Tuning an antibody Fv against the pyocin activator PrtN

The target was PrtN, a pyocin activator protein from Gammaproteobacteria. The site in play was a surface of helices and loops that mixes hydrophobic side chains, an arginine and accessible backbone. All structures here were computed, and each reported effect reflects a model's rating of the predicted interface, with nothing measured.

Target sequence: MLARDLLYRYGPLLGQDELWRALGYMSLDGLRQAQARGTVPVHVFSLEKRRGKFALSRDVAHWLASQFLAPDQAVPT

Starting Fv sequences: VH: EVQLVESGGGLVQPKGSLKLSCATSGFFFKYNAMHWVRQAPGKDLEWVARINSKYNSYATYYAASVKDRITISRDDSQSMLYLEMNSLRSEDTAMYYCVREGIGIFGEYDYFWGQGTTLTVSS VL: EIQMTQTTSSLSASLGDRVTISCRASQDISNYLNWYQQQPDGAVKLLIYYASKLKSGVPSRFSGSGSGTDYSLTITNLEQEDIATYFCQQEGSDYDTFGGGTKLEIK

Structure prediction before any mutation:
């Protein structure tokens, strides 16, 4: 299960250094631009006292899975 | 296969109102920012509006030329994009395209365009 | 909002030629620039994104270049199917804008 693999490898959070690769952007700048425009496909947030931006590993896994399935096979949340 | 099918165009009187629709299929609509782009006969493409996904608070952006007269909206449960237009003017006569903004995936990026629907405002 | 200028509105060339279409932004857009092809029937497709990245399925005779405010689309070995209007579009801000387009005709 993709969500379980991401959780095991990275824990419950993906930091921006892993996040841009996992979402398929070409660079960290690509993620930053997408975030500024509001086109990132998952919720991206800051944590107090931690540098950078984060997303939930589960959310990234659900989005990735949705890219391999047709909409009539709806990806569960 | 991805499809964007615009509808709701037609002939409308000046100062009238109209709501355009874009029915989408073949992808998970809820993840994408969506646009309306128009082209008056024989003229340039003009970006009209964008609405971001729910993951970006459904934020909306409008071209200055149409601000305060139009509303972009979406219904993720029905995979529908809308453009509500009020106080129509002759310069709003155009082909209106629904456009899906791409999301980066494995180094790939894709803007996808519908076929368009024509709005004519009688002069 | 950022203005996009394509100073050449139409361009005639022969089959097999190389052509270059220019696009200038009113401010730095950091390579957040797309190139589109609009067929005579009105259909629009993406050719190039992020200034220079070729969309999958687009022939390699298309290429994009530039940075900052100055960008170009180059088409080599022109073919009949390249009769179209070519638009640039910036996405370096919250507002998206298009260039005025360059209509390509084959002599």
């Amino acid at each position: 299960m993709l969500a379980r693999d991401l959780l095991y490898r990275y824990g419950p959070l993906l930091g921006q250094d892993e996040l841009w690769r996992a979402l398929g952007y070409m660079s960290l700048d690509g993620l930053r631009q997408a975030q500024a425009r509001g086109t990132v496909p998952v919720h991206v947030f800051s944590l107090e006292k931690r540098r950078g931006k984060f997303a939930l590993s589960r959310d990234v896994a659900h989005w990735l899975a949705s890219q391999f399935l047709a909409p009539d096979q709806a990806v569960p949340t | 296969e991805v499809q964007l099918v615009e509808s709701g165009g037609g002939l409308v009187q000046p100062k009238g109102s109209l709501k355009l629709s874009c029915a989408t299929s073949g992808f998970f609509f809820k993840y994408n920012a969506m646009h309306w782009v128009r082209q008056a006969p024989g003229k340039d493409l003009e970006w009209v509006a964008r609405i971001n996904s729910k993951y970006n608070s459904y934020a909306t952006y409008y071209a200055a030329s149409v601000k305060d007269r139009i509303t972009i909206s979406r219904d993720d449960s029905q995979s529908m994009l809308y453009l509500e237009m009020n106080s129509l003017r002759s310069e709003d006569t155009a082909m209106y395209y629904c456009v899906r903004e791409g999301i980066g995936i494995f180094g790939e990026y894709d803007y996808f365009w519908g076929q368009g629907t024509t709005l004519t405002v009688s002069s | 909002e950022i203005q996009m200028t394509q100073t050449t509105s139409s361009l005639s060339a022969s089959l097999g030629d190389r052509v270059t279409i220019s696009c200038r932004a009113s401010q730095d857009i950091s390579n957040y620039l797309n190139w589109y092809q609009q067929q005579p029937d009105g259909a629009v497709k993406l050719l190039i994104y992020y200034a220079s990245k070729l969309k999958s399925g687009v022939p390699s005779r298309f290429s994009g270049s530039g940075s900052g405010t100055d960008y170009s689309l180059t088409i080599t070995n022109l073919e009949q199917e390249d009769i179209a209007t070519y638009f640039c579009q910036q996405e370096g801000s919250d507002y998206d804008t298009f260039g005025g387009g360059t209509k390509l005709e084959i002599k």

Antibody residues carry H: for the heavy chain or L: for the light chain, and are numbered sequentially along each chain, not by an antibody scheme. Residues without a prefix belong to the target.

In the starting model, CDR-H1 lay against the target's Pro41, Trp63, Ser66 and the loop around Pro71. CDR-H2 hydrogen-bonded to the backbone of Arg37, Gly38 and Val40, while CDR-H3 reached Gly24, Pro41, Trp63 and Phe68. Arg37 also formed salt bridges with H:Glu101 and L:Asp96. Each variant was compared with the parent sequence, meaning the best design up to that point.

Variant 1. The swap H:R50M ranked far lower than the parent sequence. In CDR-H2, H:Arg50 had donated a hydrogen bond to the backbone of Arg37, despite lying near that residue's positive charge. Methionine keeps much of the length but cannot donate such a bond. The model could no longer place the antibody with confidence, and the swap was dropped.

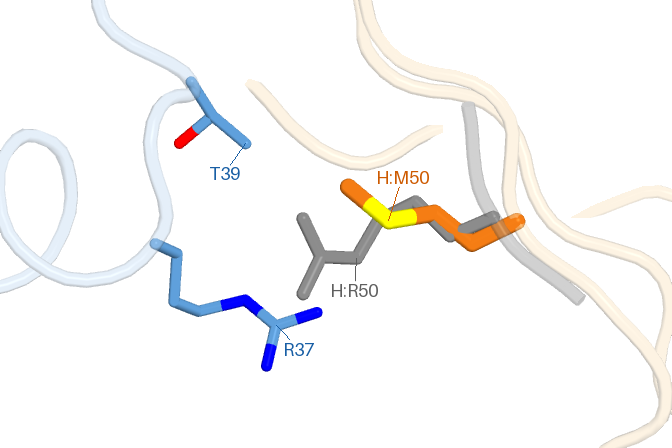
The swap H:R50M beside the target's Arg37 and Thr39, with the old side chain in gray, the new one in orange and target residues in blue. Each close-up shows one of several predicted models, with close polar atoms joined by dashes; the discussion ignores those that don't recur across predictions.

Variant 2. With H:R50Q, the design also ranked far lower, and no reliable binding arrangement emerged. Glutamine can donate hydrogen bonds and removes the like charge, but it is shorter than arginine. Polarity alone was apparently not enough at this position.

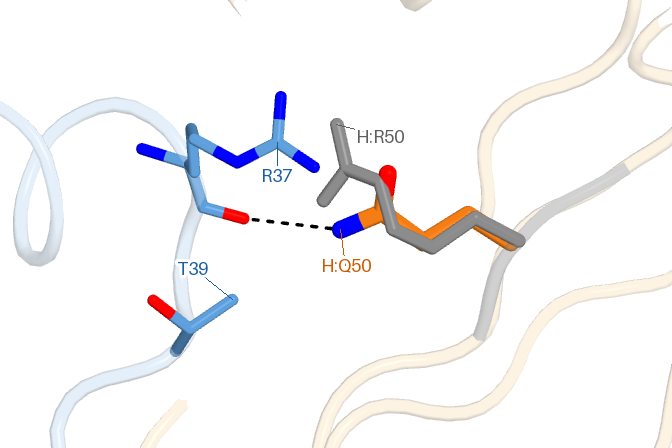
The swap H:R50Q with the target's Arg37 and Thr39.

Variant 3. H:E101I, in CDR-H3, ranked lower. It replaced the glutamate that paired with Arg37 by a branched hydrocarbon, which may have suited these polar surroundings poorly. The predicted complex was too uncertain to show what the isoleucine touched.

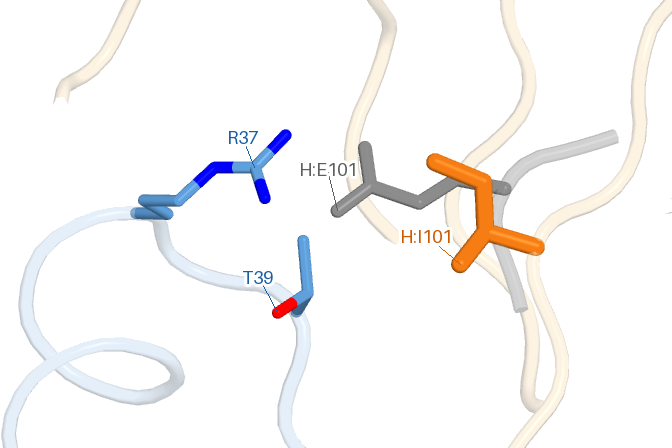
The swap H:E101I near the target's Arg37 and Thr39.

Variant 4. Combining H:Y55Q, H:G104N, H:F106L and L:Y32V gave a far lower rank. Aromatic rings were removed from H:Tyr55, which had rested on Pro41 and Val42, from H:Phe106 on Phe68, and from L:Tyr32 on Gln33. H:Gly104, which skimmed the stretch from Leu23 to Tyr25, acquired a side chain. No dependable complex was predicted, and the loss could not be assigned to any one swap.

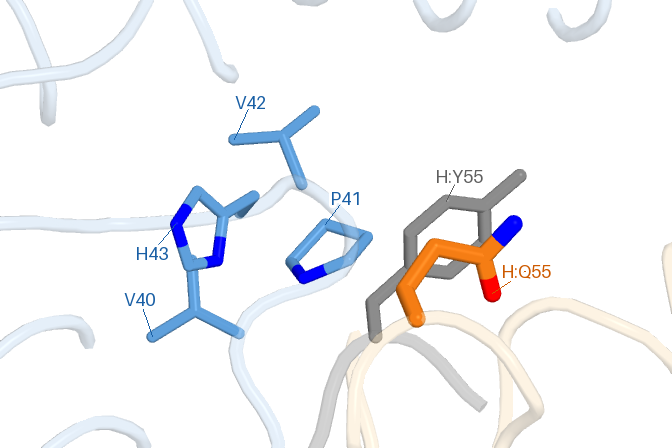
The swap H:Y55Q with the target's Val40, Pro41, Val42 and His43.

Variant 5. The set H:F27N, H:K30T, H:Y31P and L:G92L ranked far lower. Of the residues replaced, only H:Tyr31 had made substantial contact, against Pro41 and Trp63. H:Phe27 grazed Pro71, L:Gly92 grazed Gln33, and H:Lys30 had no consistent partner. Proline removes the ring and constrains the CDR-H1 backbone, making it a plausible culprit, but the swaps were not separated and the docking was uncertain.

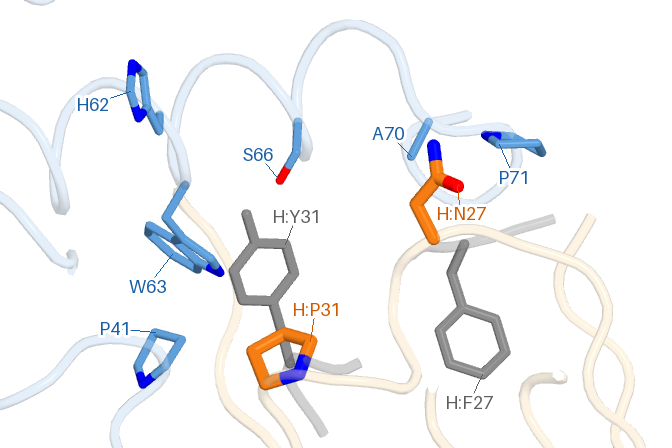
The swaps H:Y31P and H:F27N near the target's Pro41, Trp63, Ser66 and Pro71.

Variant 6. L:D94W left the rank about unchanged. The CDR-L3 aspartate had only brushed Ala36 and Arg37, and the much larger tryptophan likewise only brushed Arg37. Elsewhere, H:Arg50 settled against Arg37 and H:Ile105 lost its backbone hydrogen bond with Gly24. Added bulk seemed to offer little at this edge of the interface, and the parent sequence was retained.

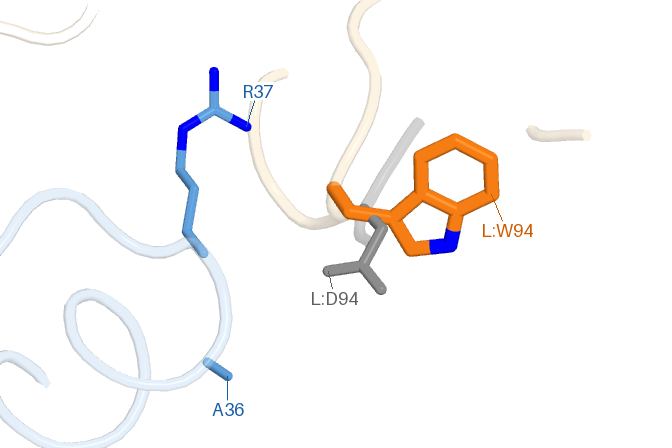
The swap L:D94W beside the target's Ala36 and Arg37.

Variant 7. The conservative swap H:I105L ranked about level with the parent sequence. Leucine preserved the bond to Gly24, as expected for a contact between backbones, and added packing against Met26. Its neighbour H:Phe106 also came to rest on Gly24. These extra contacts brought no clear gain, so the swap was not kept.

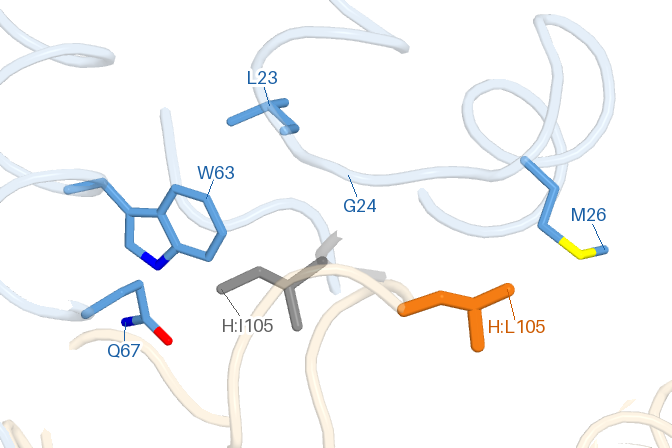
The swap H:I105L among the target's Leu23, Gly24, Met26, Trp63 and Gln67.

Variant 8. Together, H:F27M, H:Y55N, L:G92E and L:S93N ranked far lower. H:Tyr55 gave up the ring that met Pro41 and Val42, and L:Ser93 had been hydrogen-bonded to Arg37 through its backbone. The other positions had only lightly touched Pro71 and Gln33. Replacing a glycine can restrict a loop's shape, so CDR-L3 may have been disturbed, but without a trustworthy model of the complex the cause remained open.

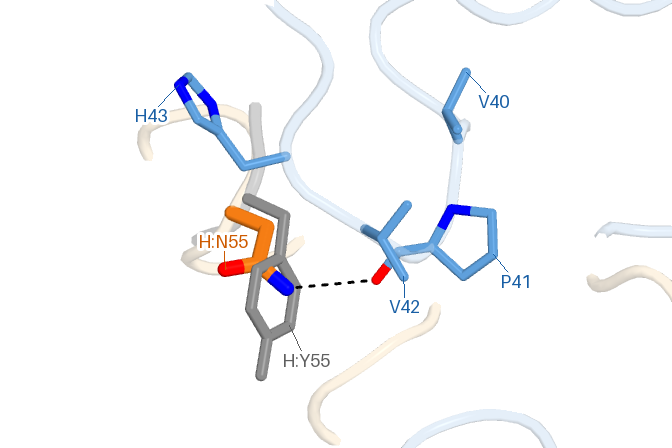
The swap H:Y55N with the target's Val40 through His43.

Variant 9. On its own, H:Y31I ranked far lower, and the antibody had no well-defined placement. The tyrosine had packed against Pro41 and Trp63, both ring-bearing residues that make good partners for a flat aromatic face. Isoleucine is hydrophobic too, so the result suggested that shape and reach mattered more than greasiness here.

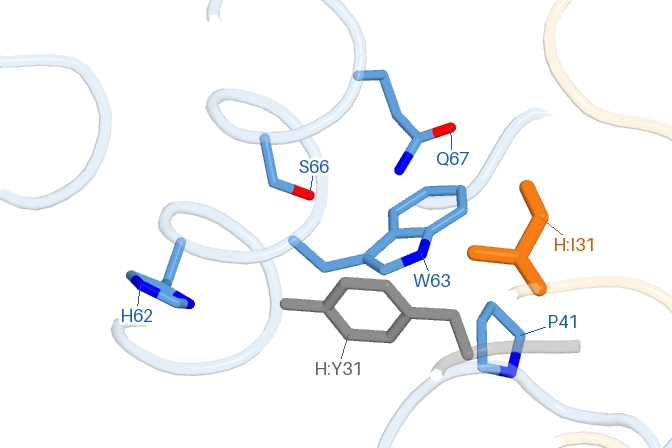
The swap H:Y31I near the target's Pro41, His62, Trp63, Ser66 and Gln67.

Variant 10. A far lower rank followed H:R50F, again without a convincing complex. Phenylalanine could in principle stack against the charged group of Arg37, but it cannot donate a hydrogen bond to the backbone. Since methionine, glutamine and phenylalanine had all fared badly, the starting arrangement seemed to depend on arginine's combination of length and polarity.

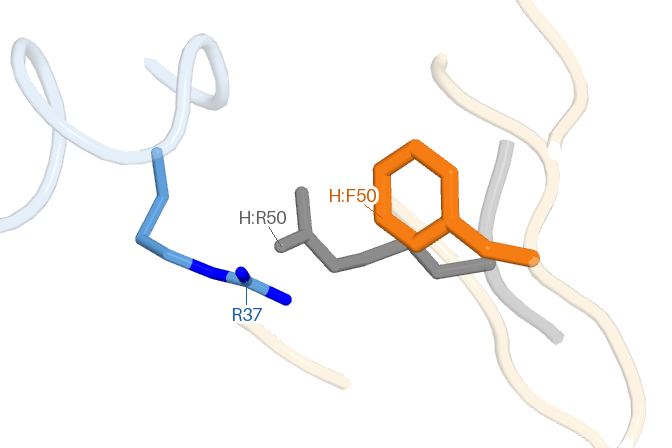
The swap H:R50F beside the target's Arg37.

Variant 11. The swaps H:A33Y, H:N52T, H:G104Y and L:Y32L jointly ranked far lower. Large rings replaced small residues lying near Thr39 and near Leu23 to Tyr25, which may have crowded the interface. Also replaced were H:Asn52, which had hydrogen-bonded to the backbone of Arg37 and Gly38, and the L:Tyr32 ring that lay on Gln33. The prediction was too unsure to distinguish these explanations, and the starting design remained the parent sequence.

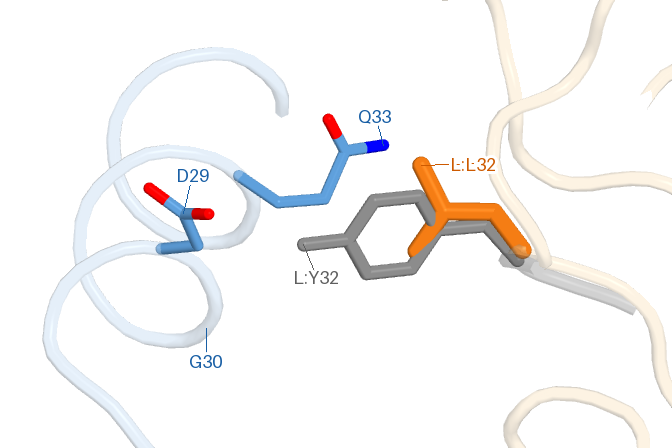
The swap L:Y32L near the target's Asp29, Gly30 and Gln33, with the variant laid onto the earlier design's pose.

Variant 12. H:Y55A ranked higher. The CDR-H2 tyrosine had leaned on Pro41 and Val42, whereas alanine fitted against Val42 and His43 and formed a hydrogen bond to His43 through its own backbone. The small side chain probably let the loop approach more closely. Elsewhere, H:Tyr31 gained contact with Ser66 and H:Ile103 with Tyr25, while H:Ile105 lost its bond to Gly24 and H:Phe106 left Phe68. This variant became the parent sequence.

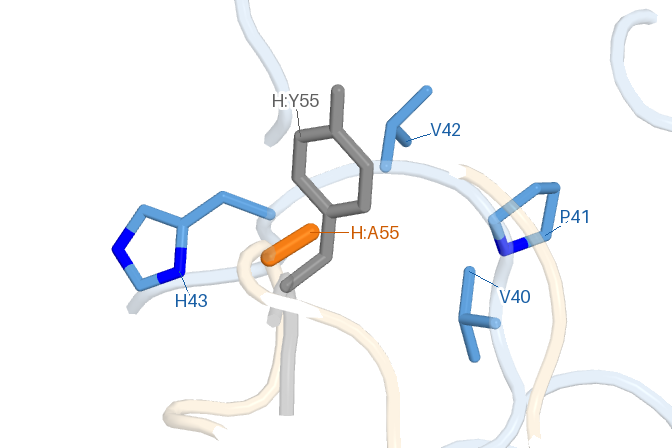
The swap H:Y55A against the target's Val40, Pro41, Val42 and His43.

Variant 13. Repeated on the new parent sequence, H:Y31I ranked far lower. The tyrosine had by now been touching Ser66 as well as Pro41 and Trp63, and without it the model again found no secure fit. The same outcome in both backgrounds strengthened the inference that this ring anchored CDR-H1.

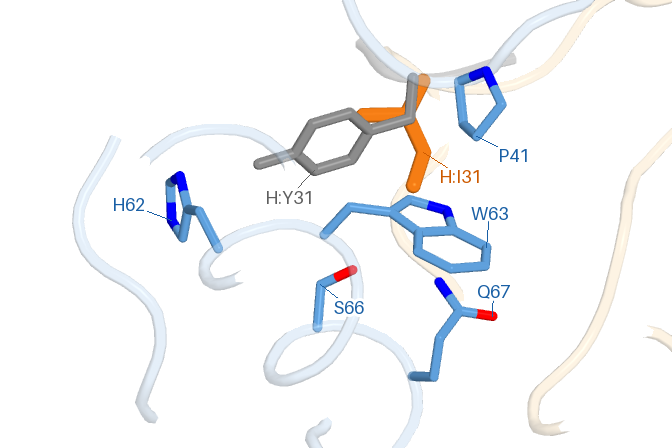
The swap H:Y31I with the target's Pro41, Trp63, Ser66 and neighbouring helix residues.

Variant 14. The design carrying H:E101L ranked lower. Glutamate had both paired with Arg37 and packed against Thr39, and leucine kept only the Thr39 contact. As with isoleucine, a purely hydrophobic side chain appeared to offer nothing in exchange for the lost polar group.

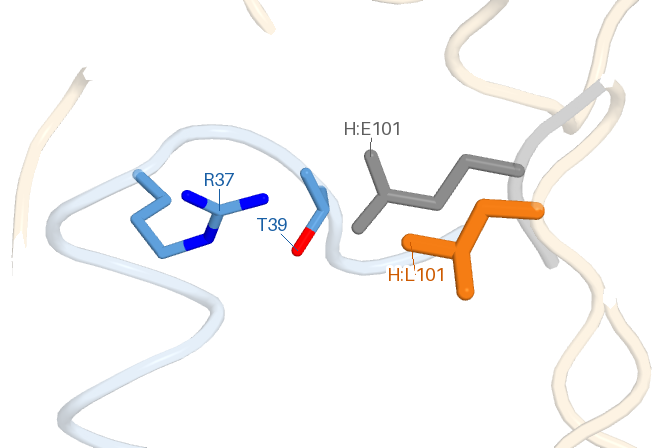
The swap H:E101L beside the target's Arg37 and Thr39.

Variant 15. Reversing the charge with H:E101R ranked higher. Arginine kept the Thr39 contact, but gave up the salt bridge and put a positive charge near Arg37, which would normally be unfavourable. The local contacts therefore did not explain the gain. However, the antibody shifted on the target: H:Asn56 gained a hydrogen bond to the Thr39 backbone, and L:Tyr32 bonded to Gln33 and packed against Arg37. H:Tyr31 left Pro41, and H:Arg50 lost both its bond to Arg37 and its closeness to that charge. The new arrangement as a whole probably accounted for the improvement, and the swap was carried forward.

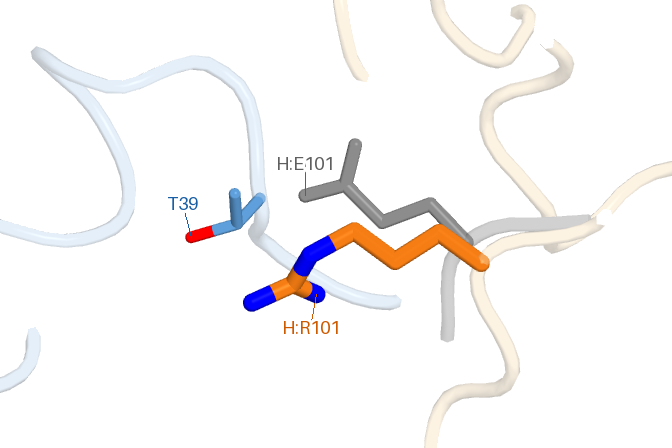
The swap H:E101R beside the target's Thr39, with the old binder laid onto the new pose.

Variant 16. The combination of H:I105L, H:G107E, L:K55H and L:S93I ranked higher. H:Leu105 added Trp63 to the Gln67 contact that isoleucine had made. H:Gly107 had only grazed Gly24, whereas glutamate lay along Tyr25 and Met26 and hydrogen-bonded to the Met26 backbone. L:Ile93 packed against Ala36 and Arg37, where serine no longer had a steady contact. Neither lysine nor histidine at light-chain position 55 engaged the target consistently.

Elsewhere, H:Asn52 gained packing on Gly38 and H:Arg101 was no longer near the charge of Arg37. L:Tyr32 lost its bond to Gln33, and L:Glu91 lost a salt bridge with Arg37. Broader surface coverage plausibly outweighed those losses, but no single swap could be credited, and H:I105L alone had been neutral in an earlier background. All four swaps entered the parent sequence.

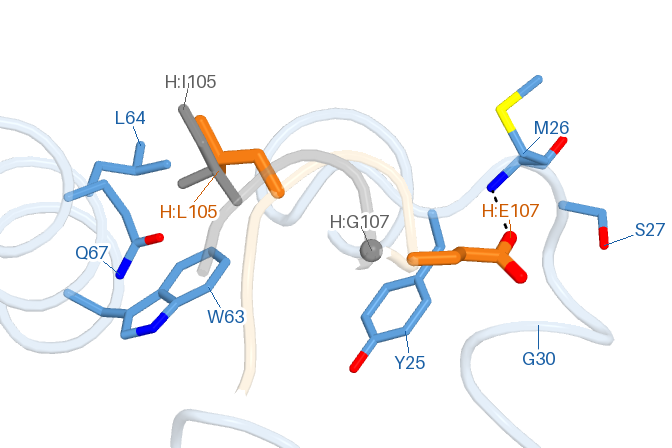
The swaps H:I105L and H:G107E with the target's Tyr25, Met26, Trp63, Gln67 and nearby residues.

Variant 17. Applying H:F27Y, H:R50H, H:N52Q and H:R101A gave a far lower rank. H:Tyr27 still only brushed Pro71, and H:Gln52 still rested on Gly38. Histidine at position 50 lost arginine's light touch on Arg37, and alanine at position 101 no longer reached Thr39. H:Glu107 also lost its packing on Met26, and L:Ile93 its contact with Ala36. Shortening both arginines may have loosened the fit, though no swap was isolated, and the set was dropped.

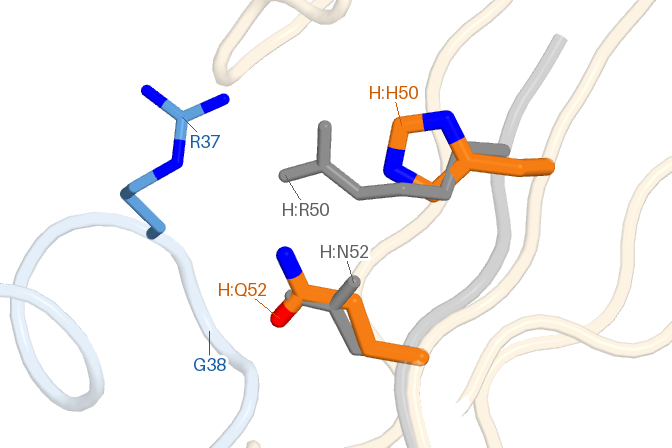
The swaps H:N52Q and H:R50H near the target's Arg37 and Gly38.

The best design overall was variant 16, which carried H:Y55A, H:E101R, H:I105L, H:G107E, L:K55H and L:S93I. It ranked far higher than the start and had a confidently predicted interface, although whether it really binds is unknown.

Final Fv sequences: VH: EVQLVESGGGLVQPKGSLKLSCATSGFFFKYNAMHWVRQAPGKDLEWVARINSKANSYATYYAASVKDRITISRDDSQSMLYLEMNSLRSEDTAMYYCVRRGIGLFEEYDYFWGQGTTLTVSS VL: EIQMTQTTSSLSASLGDRVTISCRASQDISNYLNWYQQQPDGAVKLLIYYASKLHSGVPSRFSGSGSGTDYSLTITNLEQEDIATYFCQQEGIDYDTFGGGTKLEIK

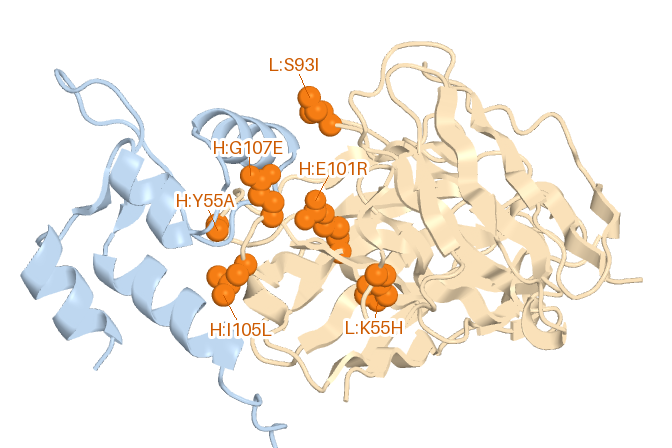
The whole final complex, with the target in pale blue, the binder in pale orange and the side chains that differ from the start as orange spheres.

Against PrtN, the predictions favoured aromatic and hydrophobic cover for the helix bearing Trp63, Ser66 and Gln67, supplied by H:Phe28, H:Tyr31 and H:Leu105. The ring of H:Tyr31 had the strongest support. Along the loop from Gly38 to Val42, they favoured small polar residues at H:Asn52 and H:Asn56, the latter bonding to the target's backbone, and a small side chain at H:Ala55. H:Ile103 covered Pro41, and the long, charged H:Arg101 lay against Thr39.

In the best model, Arg37 was held by packing from L:Tyr32 and L:Ile93 and by the backbone of L:Glu91, so it did not appear to need a salt bridge. The stretch from Gly24 to Met26 offered backbone hydrogen bonds to H:Phe106 and H:Glu107, although the glutamate, like L:Ile93, was tested only in combination.

The predictions argued against removing the H:Tyr31 ring, placing branched hydrophobic residues at heavy-chain position 101, or replacing H:Arg50, even though that arginine made little direct contact in the final model. They also gave no reason to add bulk at the peripheral L:Asp94.